The target is an acyltransferase from Bacteroidales, possibly a single domain of it. The starting design is an 83-residue minibinder that the prediction cannot place against the target with any confidence.

Target sequence: MDDGSNVTIESNTTINGAEFWITEGMNITIGEDCMFAKNIELRTGDNHAIFQGNKRLNKGGSISIGNHVWIGANAKIMKGVVIPSGSVIGNASLVTKPLEEGNAIYAGTPTKLIKSNIYWYRDKKYRLLDRL

Starting design: MELIEVKKFKDEVEVPIEKEDVSSKDNRLEIDIKDSNGNLIRIPIIDFEGGILTLVIRREKTEDGKEVVTINLTRKKKKRRRR

Folding the sequences together gives this model.
């Protein structure tokens, strides 16, 4: 267990249920206006080392989540992941690598890009509309 | 496993964690942090090596009036000297 690890959560973010596994002195940062559903897991490390010869393969890594990110239920966010602003992470998705494009939908185990150039709305009134 | 709930705080709350508070299962303690909006964050504490750790939860306002919440683990510091 390391002193100095931090979790930072910016304004208007809502989290309905998440576990933050913070190891290896890493940090979790979460931007503004994010929406986390339930049973979400964030892990900054694997707790155990893996070596190939003399080389450590699985160093820990901090997790960075931008602004206006929607994370679906049961998603898992692994060490070193970066989720750009405006992203949507589908239910039960596994994010193992930094994502590059914001305002996009990602899903799967592991995640892949599903749709680009999207915008999601927190206000449930928008579910009644087919068009803006 | 014992859950410690922090229901409400103004600027800062400190939650001391001692070895005796740790669950017998894998030396794991789970801390629930629940705010006034119903947000729930669970932070498992593992690999407790002894001593006294303090979970520090701060609420700060930025220059533009937005709220930021920070959560960290630190060793208990000396108290300020008293006369």
């Amino acid at each position: 267990m390391d002193d100095g690890s931090n979790v930072t959560i910016e304004s208007n973010t809502t989290i309905n249920g998440a576990e933050f596994w913070i190891t290896e002195g890493m940090n979790i940062t979460i931007g503004e206006d994010c929406m986390f559903a339930k049973n979400i897991e964030l892990r900054t490390g694997d707790n155990h080392a893996i070596f190939q010869g003399n080389k450590r393969l699985n160093k820990g890594g901090s997790i960075s989540i931008g602004n206006h990110v929607w994370i679906g239920a049961n998603a898992k966010i692994m060490k070193g992941v970066v989720i750009p602003s405006g992203s949507v992470i589908g239910n039960a998705s596994l994010v193992t690598k930094p994502l590059e494009e914001g305002n996009a939908i990602y899903a799967g185990t592991p995640t892949k890009l599903i749709k680009s150039n999207i915008y999601w709305y927190r206000d449930k009134k928008y579910r009644l509309l087919d068009r803006l | 496993m014992e859950l410690i709930e922090v229901k409400k705080f103004k600027d800062e709350v400190e939650v001391p964690i001692e070895k005796e508070d740790v669950s017998s299962k894998d030396n794991r303690l789970e801390i629930d942090i629940k705010d006034s909006n119903g947000n729930l964050i669970r932070i498992p504490i593992i690999d407790f090596e002894g001593g006294i750790l303090t979970l520090v939860i701060r609420r700060e306002k930025t220059e533009d009036g937005k709220e930021v919440v920070t959560i960290n683990l630190t060793r208990k510091k000396k108290k300020r000297r008293r006369r």

All structures and binding effects described here are computed, not measured. Each design is built on the best one so far, the incumbent, and substitutions are always in the binder.

## Design 1

S24P changes a binder loop serine, which has no contacts to assign while the pose is uncertain. The substitution is expected to strengthen binding and is kept. The binder now has a defined pose, yet Pro24 makes no lasting target contact, so any benefit is probably indirect, perhaps a stiffer loop.

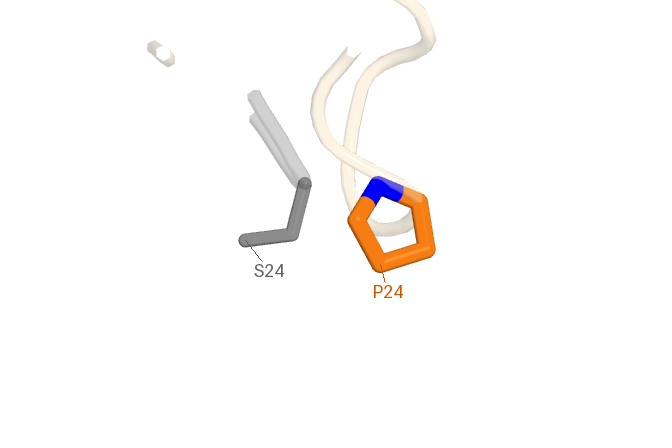
S24P, with no target residue near enough to draw; close-ups show the old side chain in gray, the new in orange and target residues in blue. Here and below, any dashes link polar atoms that lie close in one sampled model; the description keeps to bonds found in a majority of the models.

## Design 2

L73R replaces a strand 6 leucine that rests against target Met1 and pairs its backbone with target Gly4. Relative to the incumbent, it is predicted to bind worse. The pose becomes uncertain, plausibly because a charged side chain suits this nonpolar contact poorly.

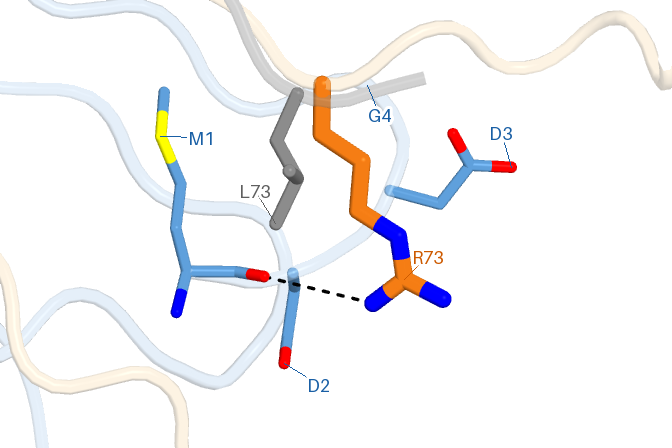
L73R with target Met1, Asp2, Asp3 and Gly4.

## Design 3

In I4V+F9L+T70K+N72P, binder Ile4 and Phe9 lie off the interface, Thr70 grazes target Asn6, Val7 and Thr8, and Asn72 hydrogen-bonds to target Asn6. Predicted affinity falls sharply, and no reliable pose remains. Proline within strand 6 is a suspect, since it disrupts sheet geometry, but its effect is not isolated.

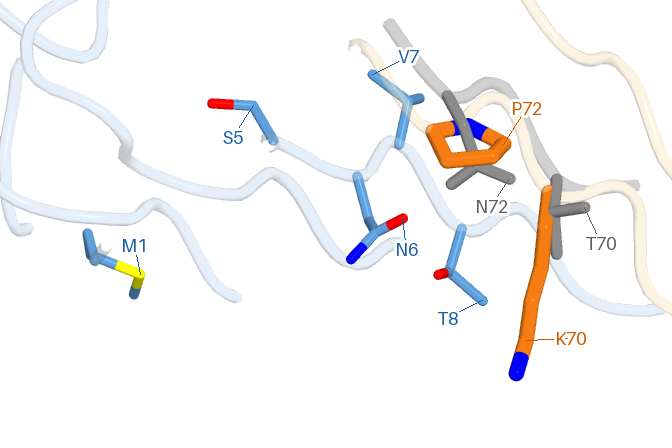
N72P and T70K with target Asn6, Val7 and Thr8.

## Design 4

Next is R28M+K66H+E67I+I71M. Binder Arg28 brushes target Trp21, Lys66 forms a salt bridge with target Glu32, and Glu67 and Ile71 pair with the backbone of target Ser11 and Val7, respectively. The set is expected to weaken binding greatly. The binder loses its placement, perhaps through losing the salt bridge or Ile71's packing against that valine.

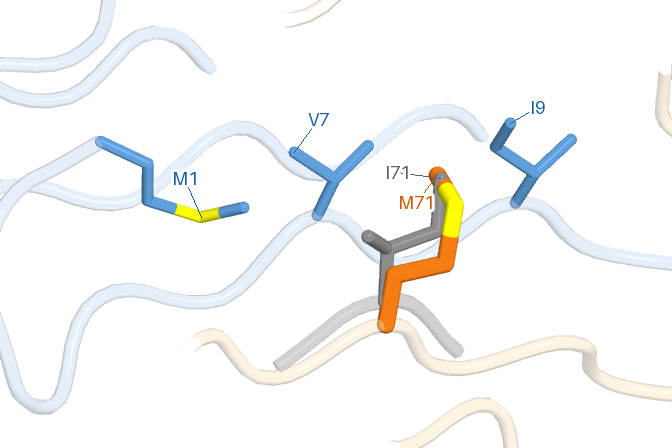
I71M with target Met1, Val7 and Ile9.

## Design 5

R75E reverses the charge of a strand 6 residue lying against target Asp3. It is predicted to bind less well than the incumbent. The pose is no longer dependable, which would fit repulsion from the target's acidic N-terminus.

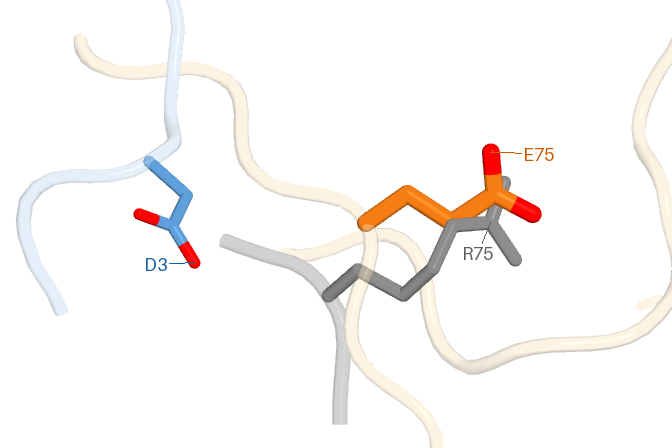
R75E with target Asp3.

## Design 6

L40K alters a strand 4 leucine whose backbone hydrogen-bonds to target Ile15 and Ala18. Predicted affinity improves, and this becomes the incumbent. Lys40 keeps those bonds, and binder Asn72 gains packing against target Asn6. The contacts explain little, though added positive charge may suit this acidic surface.

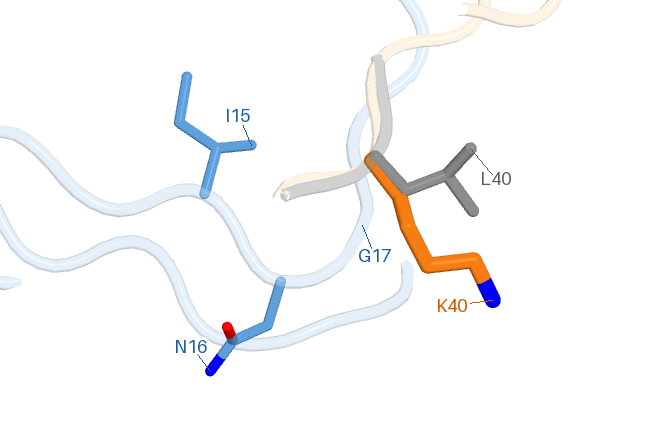
L40K with target Ile15, Asn16 and Gly17.

## Design 7

I45T changes a strand 4 isoleucine that only skims target Met1. Much weaker binding is expected. The prediction no longer settles on a pose. So light a contact hardly accounts for this; Ile45 may instead support the binder's own fold.

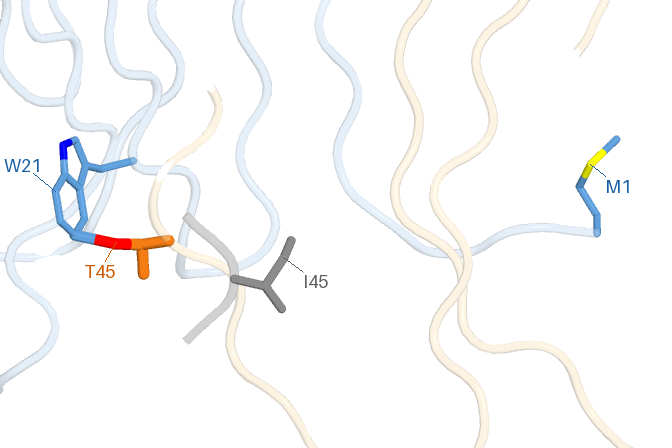
I45T with target Met1 and Trp21.

## Design 8

In R28P+N39R+I71V+L73F, binder Arg28 grazes target Trp21, and Asn39 contacts target Thr14 and the Ile15 backbone. Binder Ile71 and Leu73 both touch target Met1 and pair with the target's first strand. Against the incumbent, this design is predicted to bind far worse. Its placement is uncertain, and with both contacting strands altered, no single cause stands out.

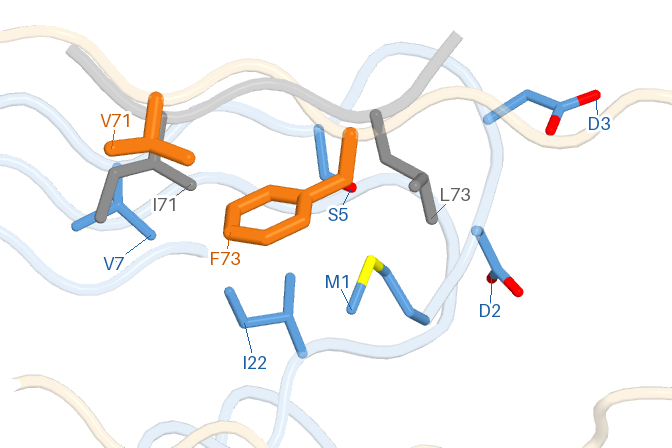
L73F and I71V with target Met1, Ser5, Val7 and Ile22.

## Design 9

V69L lengthens a strand 6 residue that meets target Ile9 only through backbone hydrogen bonding. Modelled affinity rises, and the substitution is carried forward. Leu69 keeps the pairing and also packs against that isoleucine, so the longer side chain likely adds hydrophobic burial.

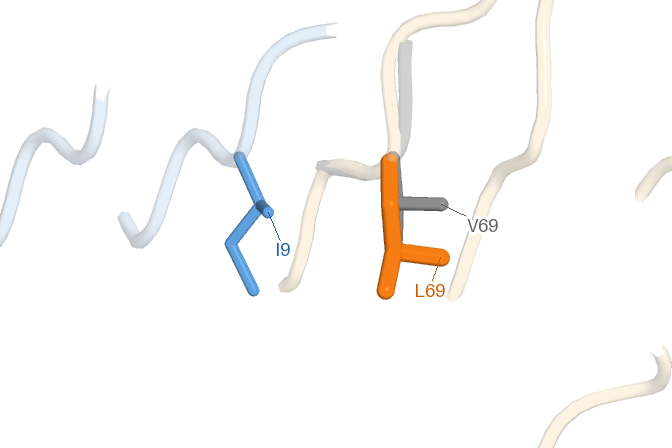
V69L with target Ile9.

## Design 10

N72T replaces an asparagine that leans on target Asn6. Binding is expected to stay about the same, so the incumbent stands. Thr72 makes the same contact, suggesting that either small polar side chain serves.

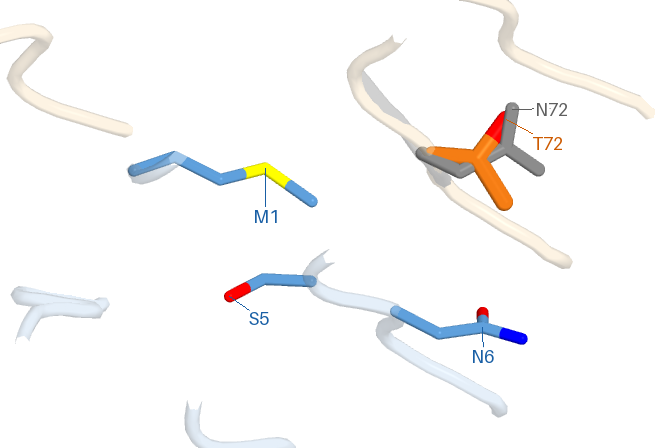
N72T with target Met1, Ser5 and Asn6.

## Design 11

In I41D+I45L+K66R+L73N, binder Ile41 packs against target Ile15 and Phe20, Ile45 and Leu73 touch target Met1, and Lys66 pairs with target Glu32. The design is predicted to bind much more weakly than the incumbent. No clear pose emerges. Polar groups at the hydrophobic positions 41 and 73 are plausible causes, though neither is separated from the rest.

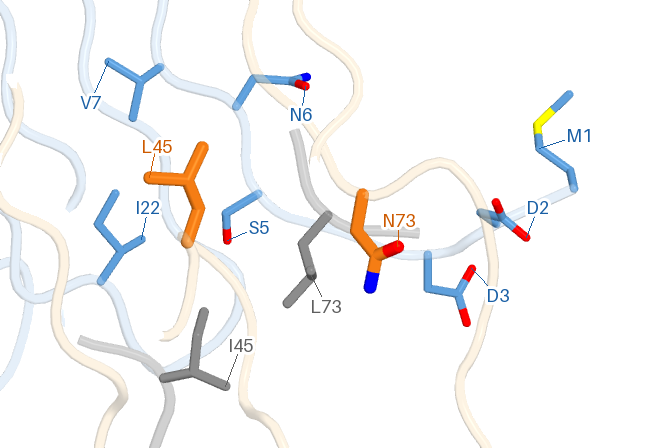
L73N and I45L with target Met1, Asp2, Ser5 and Ile22.

## Design 12

I41Y+I45M+K66H+I71F revisits binder Ile41, Ile45 and Lys66, whose contacts are as above, and adds Ile71, which sits against target Met1 and Val7. Computed affinity drops steeply, and the pose is again unresolved. The aromatic rings may crowd the interface, and a mostly neutral histidine would be a poor partner for target Glu32.

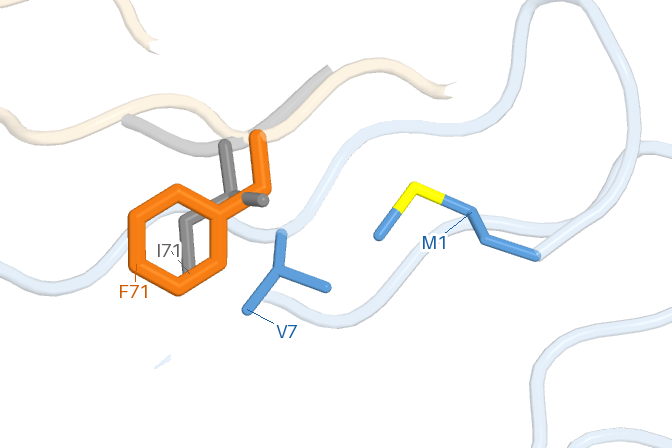
I71F with target Met1 and Val7.

## Design 13

N27E changes a loop residue with no persistent target contact. It is expected to weaken binding. Glu27 makes no such contact either, leaving the result unexplained, although extra negative charge may be unwelcome near an acidic target.

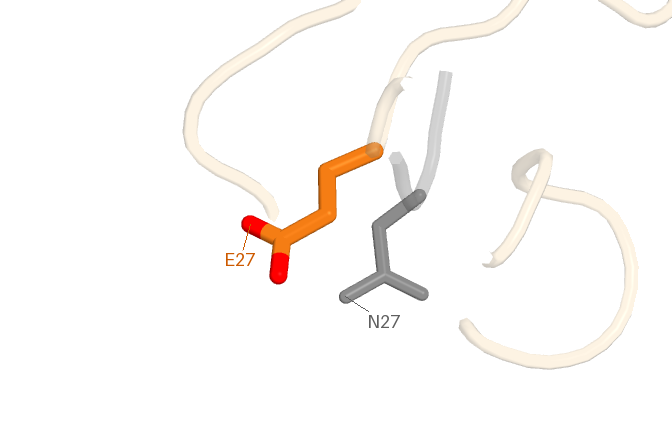
N27E, with no target residue near enough to draw.

## Design 14

In P16V+E20D+P44V+R75K, binder Pro16 and Glu20 are off the interface. Pro44 touches target Trp21 and bonds to the target Met1 backbone, while Arg75 grazes target Asp3. The design is predicted to bind better than the incumbent and replaces it.

Val44 pairs with the backbone of target Phe20 and Ile22 and packs against target Glu19 and Trp21. Lys75 pairs with the target Asp3 backbone. Binder Ile43 gains packing on target Phe20 and Ile22, and binder Ile46 on target Thr23, while Leu73 lets go of target Met1 and Gly4. Valine supplies the backbone NH that proline lacks, which may extend the strand pairing, but the credit belongs to the set.

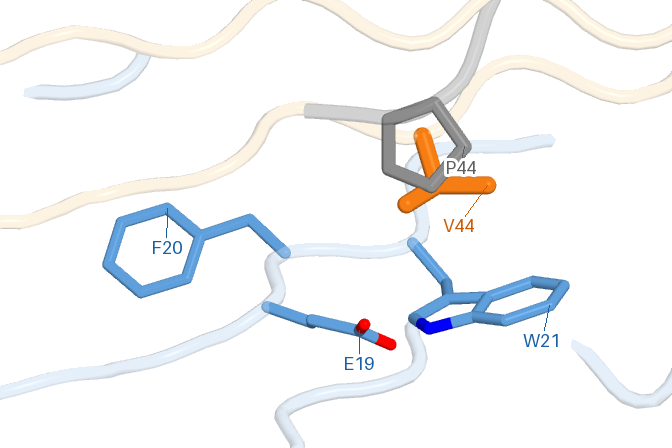
P44V with target Glu19, Phe20 and Trp21.

## Design 15

In K8D+E30L+L55I+N72T, only binder Asn72 has a steady contact, a hydrogen bond to target Asn6. Predicted affinity improves, and the set is adopted. Thr72 keeps that bond, binder Lys76 gains contact with target Asp2, and Lys40 loses contact with target Asn16. Since N72T alone was about neutral earlier, the gain may come indirectly from the other substitutions.

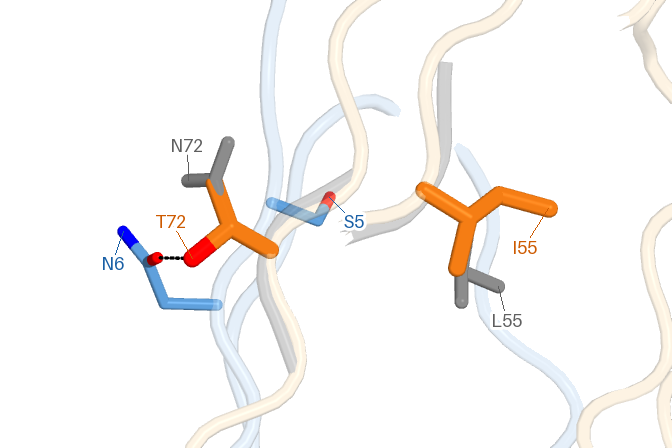
N72T and L55I with target Ser5 and Asn6.

## Design 16

V44Q replaces the valine that lies against target Glu19 and Trp21 and pairs with the neighboring backbone. Weaker binding is expected. Gln44 keeps the pairing and the tryptophan contact but loses the glutamate. Binder Arg42 also loses its salt bridge to target Glu19, and Arg28 its contact with target Trp21, so compact valine probably organizes this patch better.

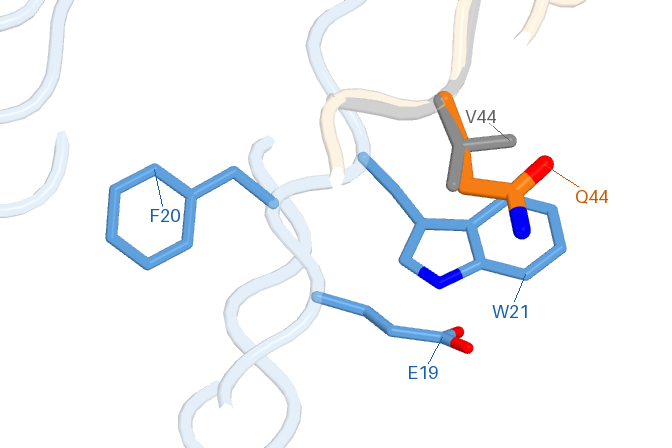
V44Q with target Glu19, Phe20 and Trp21.

## Design 17

In K40Y+I46A+D47Q+L73Y, binder Lys40 pairs with target Ile15 and Ala18, and Ile46 packs against target Trp21, Thr23 and Asn47. Binder Asp47 contacts target Thr23 and the Glu24 backbone, and Leu73 sits on target Ser5 and Ile22. Relative to the incumbent, the design is predicted to bind far worse.

Tyr40 adds contact with target Gly17, and Tyr73 a hydrogen bond to the target Ile22 backbone. However, Ala46 retains only the tryptophan, and Gln47 merely brushes target Asn47 and His48. The loop's lost grip may outweigh those gains.

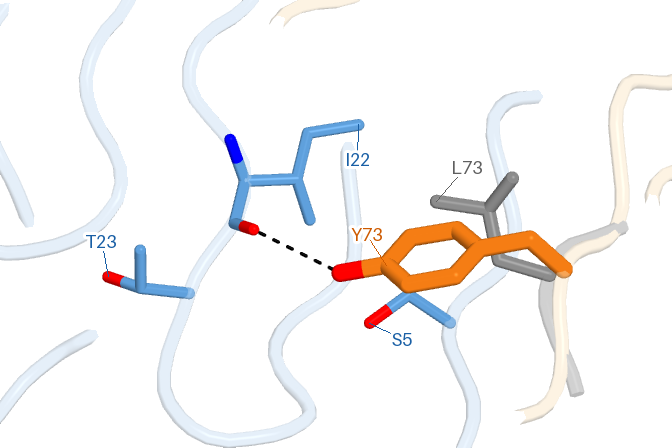
L73Y with target Ser5, Ile22 and Thr23.

## Design 18

In I41V+R42E+L69V+T72N, binder Ile41 packs against target Ile15 and Phe20, Arg42 salt-bridges target Glu19, Leu69 covers target Ile9, and Thr72 bonds to target Asn6. Modelled affinity worsens greatly. The backbone pairing survives, but Glu42 now faces a like charge and Val69 loses its packing. Binder Ile43 also comes off target Phe20, and Val44 off target Glu19. Repulsion and reduced burial probably both contribute.

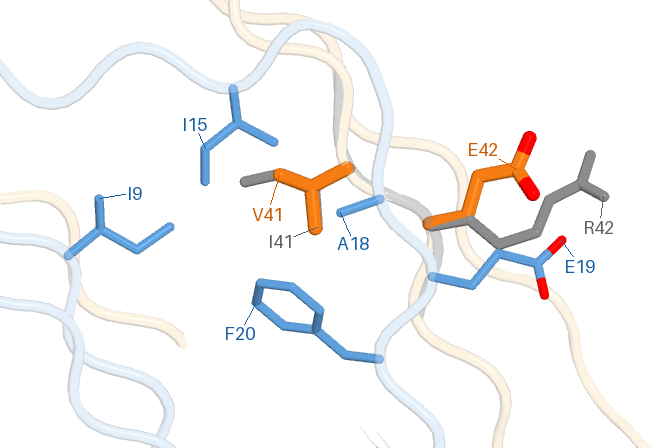
R42E and I41V with target Ile15, Ala18, Glu19 and Phe20.

## Design 19

I41R changes only the isoleucine lying against target Ile15 and Phe20. It is expected to weaken binding severely. The binder can no longer be placed reliably, likely because a long, charged side chain cannot be buried in this hydrophobic patch.

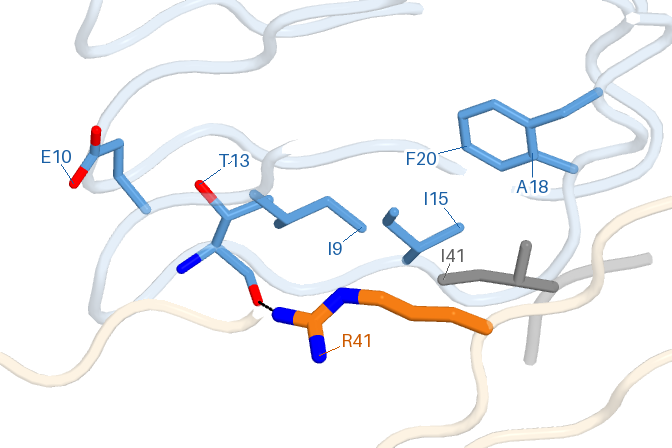
I41R with target Ile9, Ile15, Ala18 and Phe20.

## What the target wants

The best design is design 15, which carries K8D+P16V+E20D+S24P+E30L+L40K+P44V+L55I+V69L+N72T+R75K. It has a confidently modelled interface and is predicted to bind far better than the start.

Final design: MELIEVKDFKDEVEVVIEKDDVSPKDNRLLIDIKDSNGNKIRIVIIDFEGGILTIVIRREKTEDGKEVLTITLTKKKKKRRRR

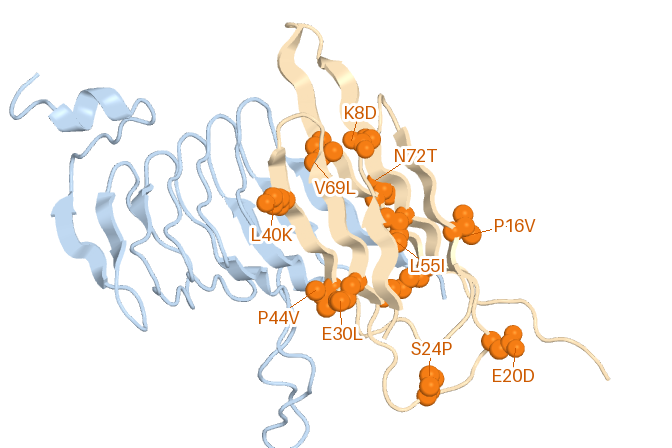
The final complex, with the target in pale blue, the binder in pale orange and side chains that differ from the start as orange spheres.

The predictions favor a binder that pairs backbone to backbone with two stretches of the target: strand 4 along target Ile15 to Ile22, and strand 6 along target Asp3 to Ser11. Proline appears poorly suited to either strand.

Aliphatic side chains supply the packing. Binder Ile41 and Ile43 cover target Ile15, Phe20 and Ile22; Val44 and Ile46 meet target Trp21; and Leu69, Ile71 and Leu73 meet target Ile9, Val7 and Ile22, respectively. Single substitutions support isoleucine at 41 and 45, valine at 44, and leucine at 69 and 73.

Around that core, the models favor positive charge: binder Arg42 by target Glu19, Lys66 by target Glu32, Lys75 and Lys76 by target Asp3 and Asp2, and lysine at 40. Binder Asp47 bonds to the target Glu24 backbone, and position 72 accepts asparagine or threonine. The predictions argue against arginine at 41 or 73, polar side chains at 44 or 45, and glutamate at 27 or 75. Glutamate at 42 and aromatic replacements at the interface also look unfavorable, though they appear only in combinations.